# Antibody mutations along the strands and tail of ThiS

The surface covered by this antibody Fv is a stretch of β-strands, their neighbouring loops and a C-terminal tail that ends in a phenylalanine and two glycines. It belongs to the thiamine biosynthesis protein ThiS from Methanobacterium.

Target sequence: MEMKINIKGQETKDLKINSSSVKDVLQELDINSTEVVVKKDGIIIHEDHILNNEDEITVIKVVFGG

Starting Fv: VH: QVQLQESGPGLVKPSETLSLTCTVSGGSVSSDDYSWGWIRQPPGKGLEWIGSILDSGSINYNPSLKSRVTISVDTSKNQFSLKMNSMTAADTAVYYCARGKLIERPDTGTIDGGNLDYWGQGTLVTVSS VL: QSALTQPPSVSGAPGQRVAISCTGSSANIGARNSVHWYQQLPRTAPKLLIYGNNKRPSGVPDRFSGSQSGTSASLVITGLQPEDEADYFCQSADTSKNSSVFGTGTKVTVL

The two are predicted to dock like this:
């Protein structure tokens, strides 16, 4: 599966990904899913959401205190 | 209008597990605008954050409590819950659930979910032998 | 774990100005983290009073104001009213642990 991944503070990446769920894609990228949210089309999507070929996602760190 | 209500036992024996539930009404626990947190306050003392969760999968705990705390969401019941193992007298406190509004921070490239804009009424949990 | 440090109490007469300090470190307030403030009236749950250093939620009077500088923050109450007698807590994040920390709390007494 090929997709575009935007990580805040980094350049956009076009990547070949072997996983389909958001959680598994993040794990393949060595990103701790508990520390981020993922947006697709401006909407926060659940870690179990299934991604498709050509999808573009944005990964954003979450802070719980200020 | 959103309302949060804590429920669970008011008395827990030492070494047992506390289990509390927060019922959300007038809003959705699965909303992508909010986080859901647990805070406690020992009688006559200050506030201590226990942990916070997003339905999307993000979760963090107070490092001093992390080894014995689990927070979870039940979207079918519109609830989120706290479990705390190995309770002691030092855990006697009023336990609050609260909602945090997610605020994007372009200046830091992060989302802040810690501004707790609605709180439950609190439930006293006493740990007594 | 270091809590954010607040004075245990401050007092003032009706109509006066009081200020509550919230002292942190480079790991929390000084790491560009926002400061939130809560008012806790006697025997009630805390209520969000100020968020994002200086923003007031709807329904909070403009006599409450907040500021942040360096590793510290301040809550100012002008025109002090009897109903302002409460406990006040600041809050910020610990960036390295992705966790939240509250201040030690300040009791405001209206004389």
């Amino acid at each position: 599966m090929e997709m575009k991944i935007n990580i805040k503070g980094q350049e956009t990446k076009d990547l070949k990904i072997n996983s389909s769920s958001v959680k598994d894609v993040l794990q393949e990228l060595d990103i701790n899913s508990t520390e981020v949210v993922v947006k697709k089309d401006g909407i926060i999507i659940h870690e179990d959401h299934i991604l498709n070929n050509e999808d573009e996602i944005t990964v954003i760190k979450v802070v719980f205190g200020g | 209008q959103v309302q949060l209500q804590e429920s669970g036992p008011g008395l827990v024996k030492p070494s047992e597990t506390l289990s509390l539930t927060c019922t959300v009404s007038g809003g959705s626990v699965s909303s992508d605008d909010y986080s859901w947190g647990w805070i406690r306050q020992p009688p006559g003392k200050g506030l201590e954050w226990i942990g916070s969760i997003l339905d999307s999968g993000s979760i963090n705990y107070n490092p001093s409590l992390k080894s014995r705390v689990t927070i979870s969401v039940d979207t079918s019941k519109n609830q989120f819950s706290l479990k705390m193992n190995s309770m002691t007298a030092a855990d006697t406190a009023v336990y609050y659930c609260a909602r945090g509004k997610l605020i994007e921070r372009p200046d830091t490239g992060t989302i802040d979910g810690g501004n707790l804009d609605y709180w439950g009424q609190g439930t006293l949990v006493t740990v007594s032998s | 774990q270091s809590a954010l440090t607040q004075p245990p109490s401050v007092s003032g007469a009706p109509g006066q100005r009081v200020a509550i300090s919230c002292t942190g470190s480079s790991a929390n307030i000084g790491a560009r983290n926002s400061v939130h403030w809560y008012q806790q009236l006697p025997r009630t749950a805390p209520k969000l009073l100020i968020y994002g250093n200086n923003k007031r939620p709807s329904g909070v009077p403009d006599r409450f104001s907040g500021s942040q500088s360096g590793t510290s923050a301040s809550l100012v109450i002008t025109g002090l009213q009897p109903e302002d007698e409460a406990d006040y807590f600041c809050q910020s994040a610990d960036t390295s642990k992705n966790s939240s920390v509250f201040g030690t709390g300040t009791k405001v007494t209206v004389l």

All structures and binding outcomes here come from computation, and none has been measured. Antibody residues carry HC or LC for the heavy or light chain, while unprefixed residues belong to ThiS. Numbering runs sequentially along each chain and follows no antibody scheme.

At the outset, the second HC loop lies across T34, V36, H46 and E47 and against F64. The third pairs its backbone with K61 and V63, and the LC receives G65 and G66. Each round mutates the working design, the best one so far.

## Round 1

HC S52R/L54W/D55R/I59M ranks far lower than the starting design and is dropped. HC W54 spreads from F64 onto T34, V36, V37 and V62, but the loop loses its hydrogen bonds to V36, H46 and E47, along with the backbone pairing between HC I59 and T34. The larger side chains probably push the loop out of register.

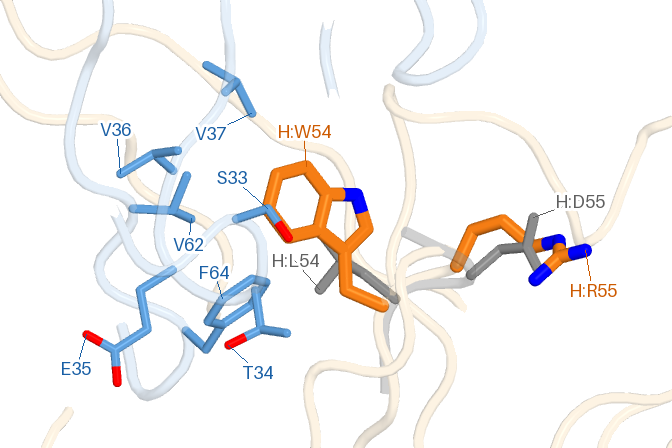
HC L54W/D55R near T34, V37 and F64, with the old binder laid onto the new pose, old side chains gray, new ones orange and target residues blue. Dashes in these pictures mark polar contacts in a single prediction; only those that persist from model to model count as bonds in the text.

## Round 2

With HC G113E and LC S100T, predicted affinity rises, and both enter the working design. HC E113 keeps the glycine's backbone bond to V63, adds bonds to G65 and G66, and rests against F64. LC T100 hydrogen-bonds to G65, which the serine only grazed. Although G66 loses other bonds, a fuller grip on the tail plausibly explains the gain.

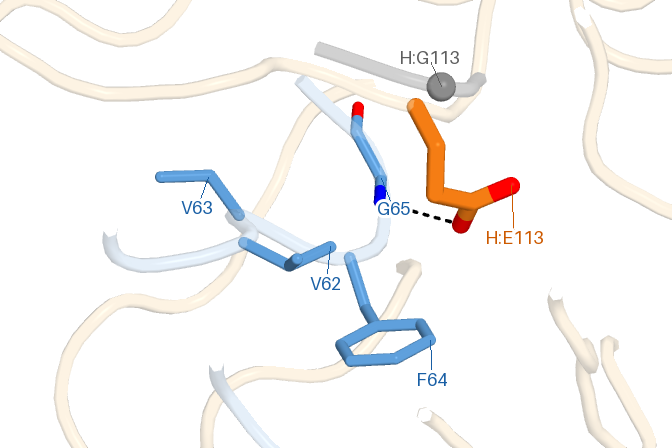
HC G113E beside V63, F64 and G65.

## Round 3

Computed binding goes down with HC S58P/G114E, so neither is kept. The proline touches V37 and V62 but has no hydroxyl to replace the serine's bond to the V36 backbone. HC E114, like the glycine before it, hardly reaches the tail. The lost hydrogen bond may be part of the cost.

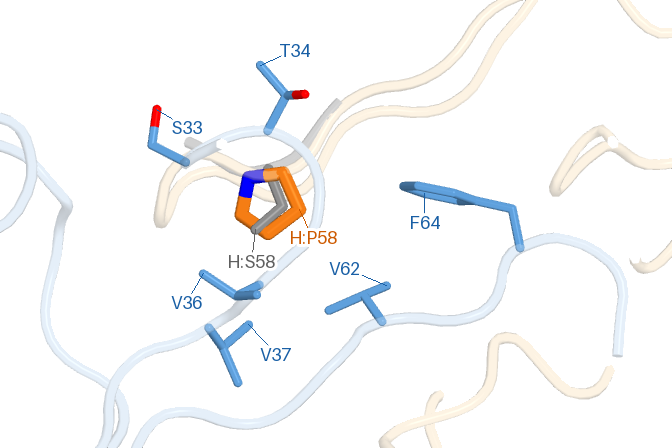
HC S58P with V36, V37 and V62.

## Round 4

HC E104W/I111Q sends predicted affinity sharply down, and the variant cannot be placed reliably on ThiS. In the working design, HC E104 forms a salt bridge with K39 and HC I111 leans on I60. Removing the charge while making a hydrophobic contact polar could undermine both.

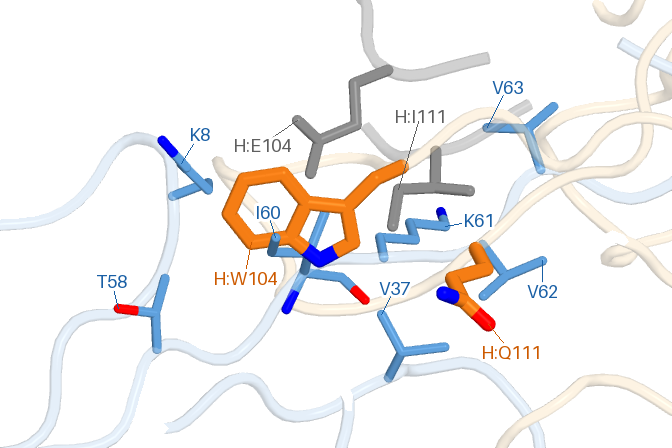
HC E104W/I111Q laid onto the earlier pose, near I60, K61 and V63.

## Round 5

HC D32E/N60D with LC S34R/T100N ranks far lower. No dependable pose emerges, leaving only the old contacts to reason from. HC N60 hydrogen-bonds to E35, which an aspartate might repel, and LC T100 fits against G65 in a way that asparagine may not reproduce.

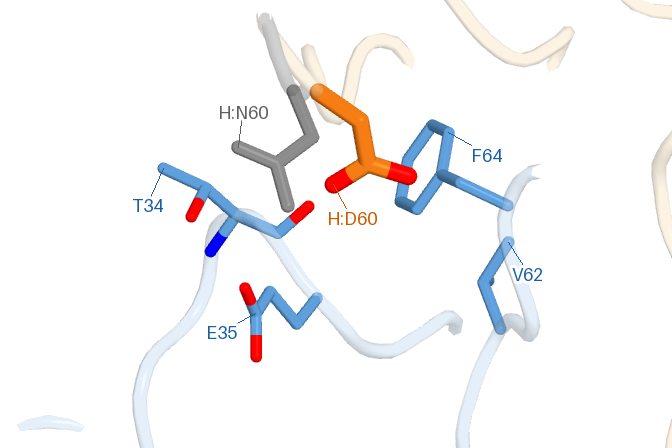
HC N60D superimposed on the earlier pose, near E35 and F64.

## Round 6

For HC I111Y/D112E with LC S92G/A93R, computed binding falls steeply, and the binding geometry is uncertain. The original residues line the final strand and tail, with LC A93 directly against G65. An arginine there, or a tyrosine where HC I111 meets I60, may need more room than is available.

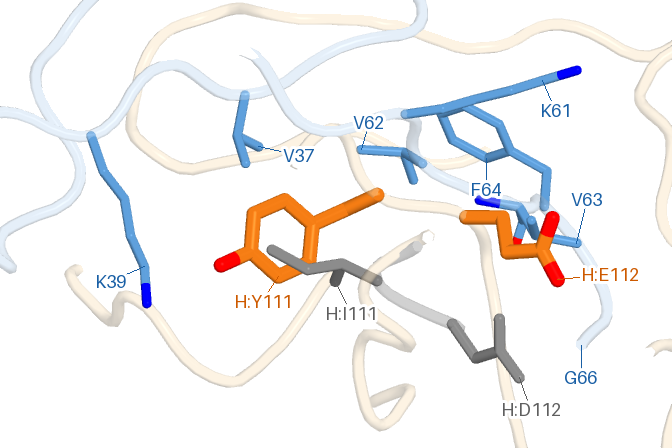
HC I111Y/D112E laid onto the earlier pose, beside K61, V63 and G66.

## Round 7

HC G109D/I111L ranks higher and becomes the working design. HC D109 settles against K8 and G9, where the glycine offered little, and its negative charge plausibly suits the lysine. HC L111 shifts its side-chain contact from I60 to V37 while preserving the backbone pairing with K61 and V63. Either mutation could carry the gain.

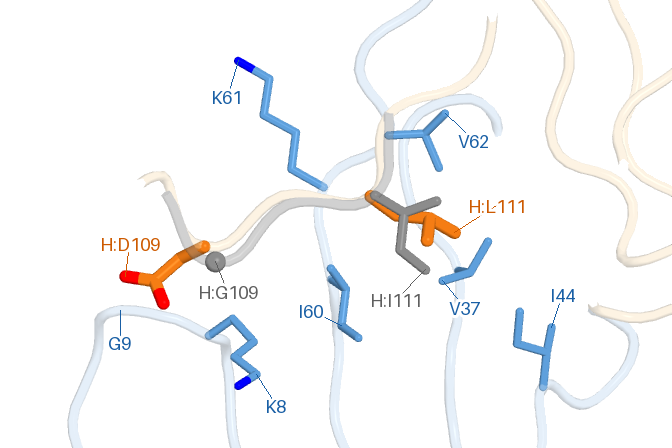
HC G109D/I111L with K8, G9, V37 and I60.

## Round 8

Predicted affinity falls a long way with HC D32L/S52R/G57F/I59R, and the modelled complex is unreliable. In the working design, HC S52 touches F64, HC G57 skims H46 and E47, and HC I59 pairs with T34. So much added bulk probably crowds this loop.

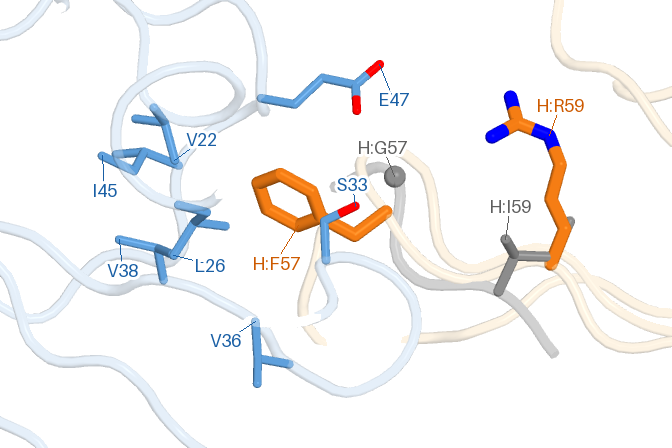
HC G57F/I59R with S33, V36, I45 and E47.

## Round 9

With HC D55K/S58T/N60G/E113D, computed binding goes up, and the set is carried forward. HC K55 lies along I44 and bonds to its backbone, replacing a bond to H46. HC T58 retains a hydroxyl and the V36 bond while adding contact with T34. The shorter HC D113 still holds V63, F64 and G65, and HC G114 takes over the pairing with G66.

There are losses too, including the bond from HC N60 to E35 and the pairing of HC I59 with T34. The contacts alone do not show why the balance is favourable.

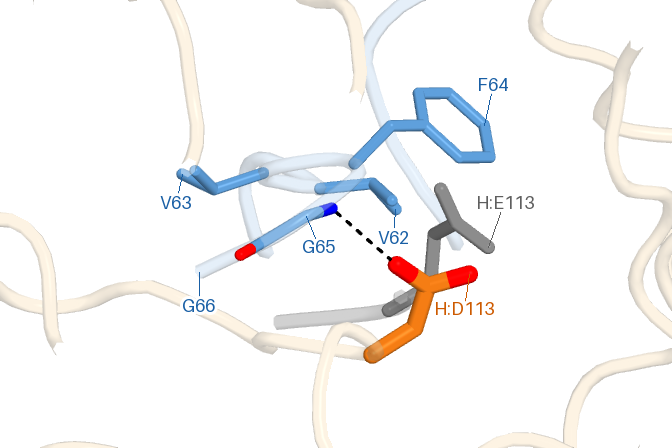
HC E113D beside V63, F64, G65 and G66.

## Round 10

HC T110Q with LC A93F ranks far below the new working design. The glutamine contacts K61 instead of V63, and the phenylalanine meets V63 and G66 but gives up the alanine's backbone bond to G65. The K39 salt bridge and the pairing of HC D113 with V63 also disappear, suggesting that the extra bulk shifts the wider interface.

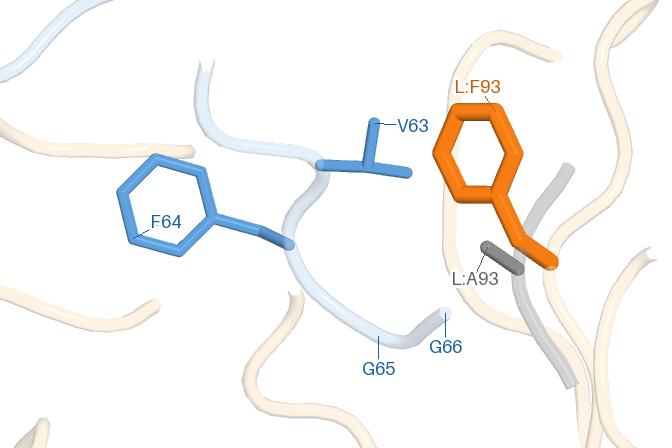
LC A93F with V63, G65 and G66.

## Round 11

HC S52L/S56R/G57M/D113S brings a large fall in predicted affinity. HC R56 and HC M57 both reach H46, but the contact of HC S56 with V37 and its backbone bond to E47 are gone. HC S113 holds V63 while releasing F64 and G65. Either site could account for the decline.

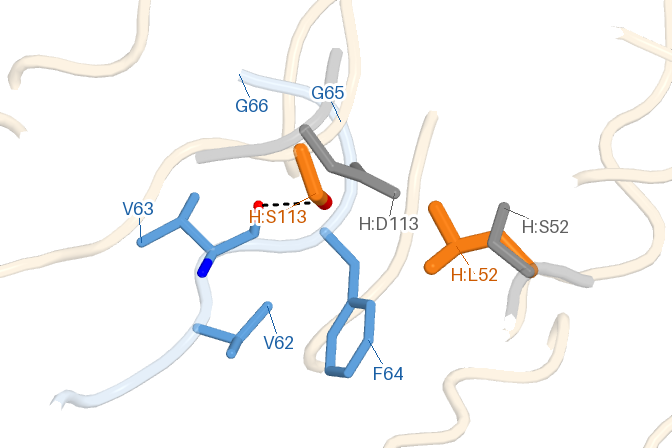
HC S52L/D113S around V63, F64 and G65.

## Round 12

Combining HC D32Y/I59H/E104N with LC S92L lowers computed binding. HC Y32 keeps a bond to I44, HC H59 restores the pairing with T34, and LC L92 stays peripheral. HC N104, however, cannot form the K39 salt bridge, and HC K55 lets go of I44. These losses seem to outweigh the gains.

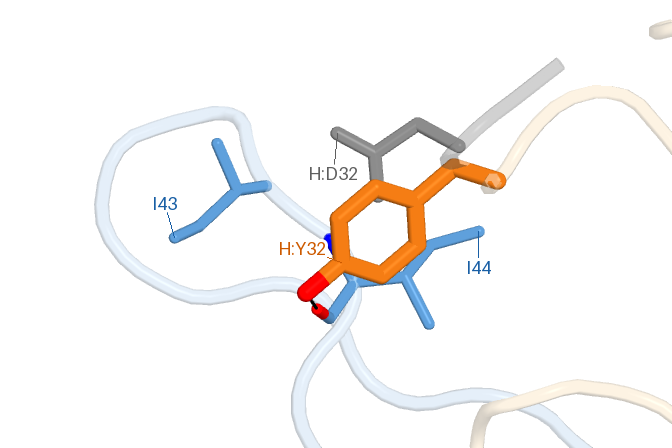
HC D32Y beside I43 and I44.

## Round 13

The variant HC S56K/D112P/G114R with LC S92T ranks far lower and has no trustworthy placement. HC S56 and HC G114 normally bond through their backbones to E47 and G66, and such close approaches may leave little space for long side chains. The proline could also distort the loop beside G66.

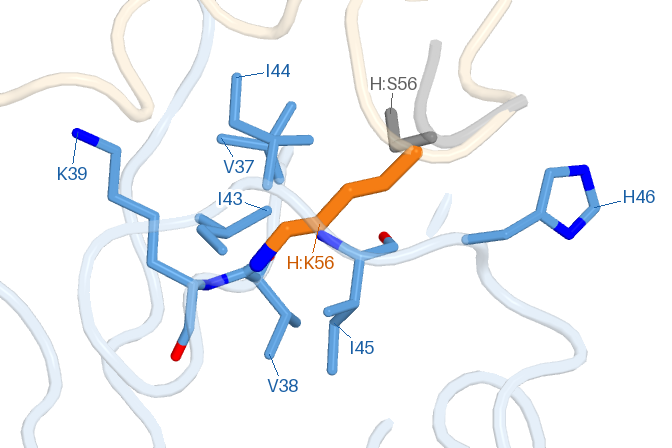
HC S56K overlaid on the earlier pose, near V37, I44 and H46.

## Round 14

Under HC S56L and LC N98Y, predicted affinity falls sharply. Like the earlier arginine, HC L56 contacts H46 at the expense of V37 and the E47 bond. LC Y98 touches E35 and K61 but forfeits the asparagine's hydrogen bonds to the V62 and F64 backbone. Both trade polar bonds for surface contact, apparently a poor exchange here.

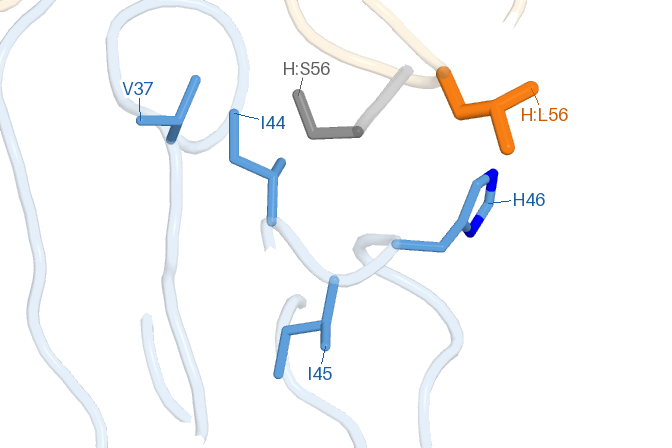
HC S56L with V37, I44 and H46.

## Round 15

HC S52T/D112F ranks lower. HC T52 still meets F64, and HC F112 adds V63 to the existing G66 contact. Hydrogen bonding around the tail rearranges, with HC G114 and LC H36 losing their bonds to G66 as HC D113 gains one. These mixed changes offer no clear explanation.

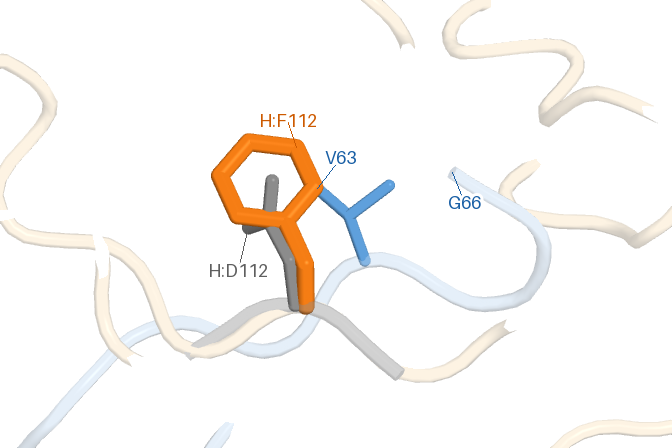
HC D112F beside V63 and G66.

## Round 16

Computed binding goes down for HC K55S/S56G. HC S55 only brushes I44, where the lysine made both close contact and a hydrogen bond. HC G56 preserves the backbone bond to E47 but has no side chain for V37. Trimming these residues appears to remove useful contact.

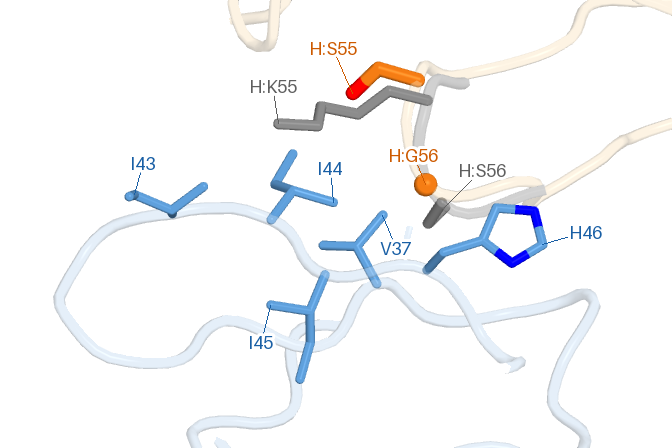
HC K55S/S56G near V37, I44 and H46.

## Round 17

HC G60T/D109N ranks much lower. HC T60 now touches F64, while HC W49 and HC S52 lose it. HC N109 leaves K8 and G9 to bond with the backbone of V59 and K61. A disturbed F64 pocket and the missing charge near K8 are both plausible causes.

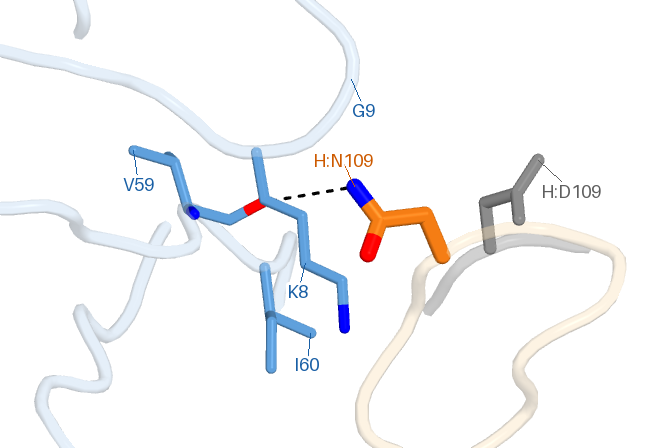
HC D109N with K8, G9 and V59.

## Round 18

With HC D109E/L111I/D112L and LC S92Y, predicted affinity falls heavily. HC E109 stays by K8 and G9, HC I111 returns from V37 to I60, HC L112 adds V63, and LC Y92 scarcely meets G65. HC G114 and LC T100 lose their backbone pairings with the tail, which may matter, though no single mutation can be blamed.

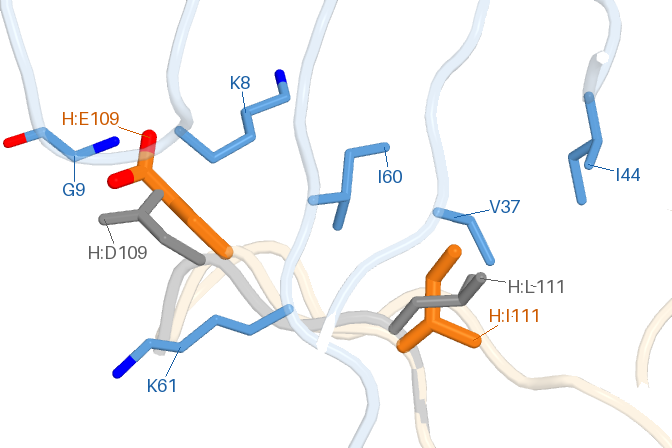
HC D109E/L111I near K8, G9, V37 and I60.

## The resulting design

The working design from round 9 is the best overall. It carries HC D55K/S58T/N60G/G109D/I111L/G113D and LC S100T, ranks far higher than the start, and has a confidently predicted interface.

Final Fv: VH: QVQLQESGPGLVKPSETLSLTCTVSGGSVSSDDYSWGWIRQPPGKGLEWIGSILKSGTIGYNPSLKSRVTISVDTSKNQFSLKMNSMTAADTAVYYCARGKLIERPDTDTLDDGNLDYWGQGTLVTVSS VL: QSALTQPPSVSGAPGQRVAISCTGSSANIGARNSVHWYQQLPRTAPKLLIYGNNKRPSGVPDRFSGSQSGTSASLVITGLQPEDEADYFCQSADTSKNSTVFGTGTKVTVL

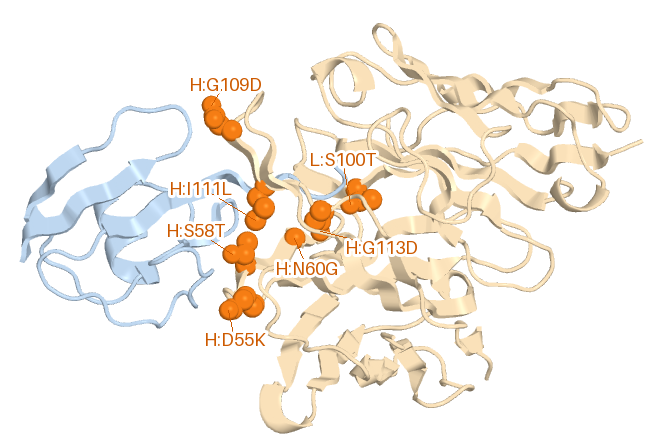
The whole final complex, with ThiS pale blue, the antibody pale orange and side chains that differ from the start as orange spheres.

## What ThiS wants from a binder

Since the mutations come in groups, preferences at single positions are inferences. Above all, the predictions favour close hydrogen bonding to the target backbone from K61 to G66. The terminal glycines have no side chains to grip, which would explain the preference for a small LC A93 and HC G114, polar LC N98 and LC T100, and an acidic residue at HC 113. Beside them, F64 sits among HC W49, HC S52 and HC L54.

Away from the tail, the predictions favour acids at HC 104 and HC 109, facing K39 and K8, and an aliphatic HC L111 against V37. In the second HC loop, they favour a long HC K55 along I44, a compact HC S56 paired with E47, and a hydroxyl at HC 58 for the V36 backbone.

They weigh against neutralising those acids and against enlarging HC 52, HC 56, HC 112 or LC 93. Larger side chains often find new contacts on this surface, but when they displace existing backbone hydrogen bonds, predicted affinity tends to fall.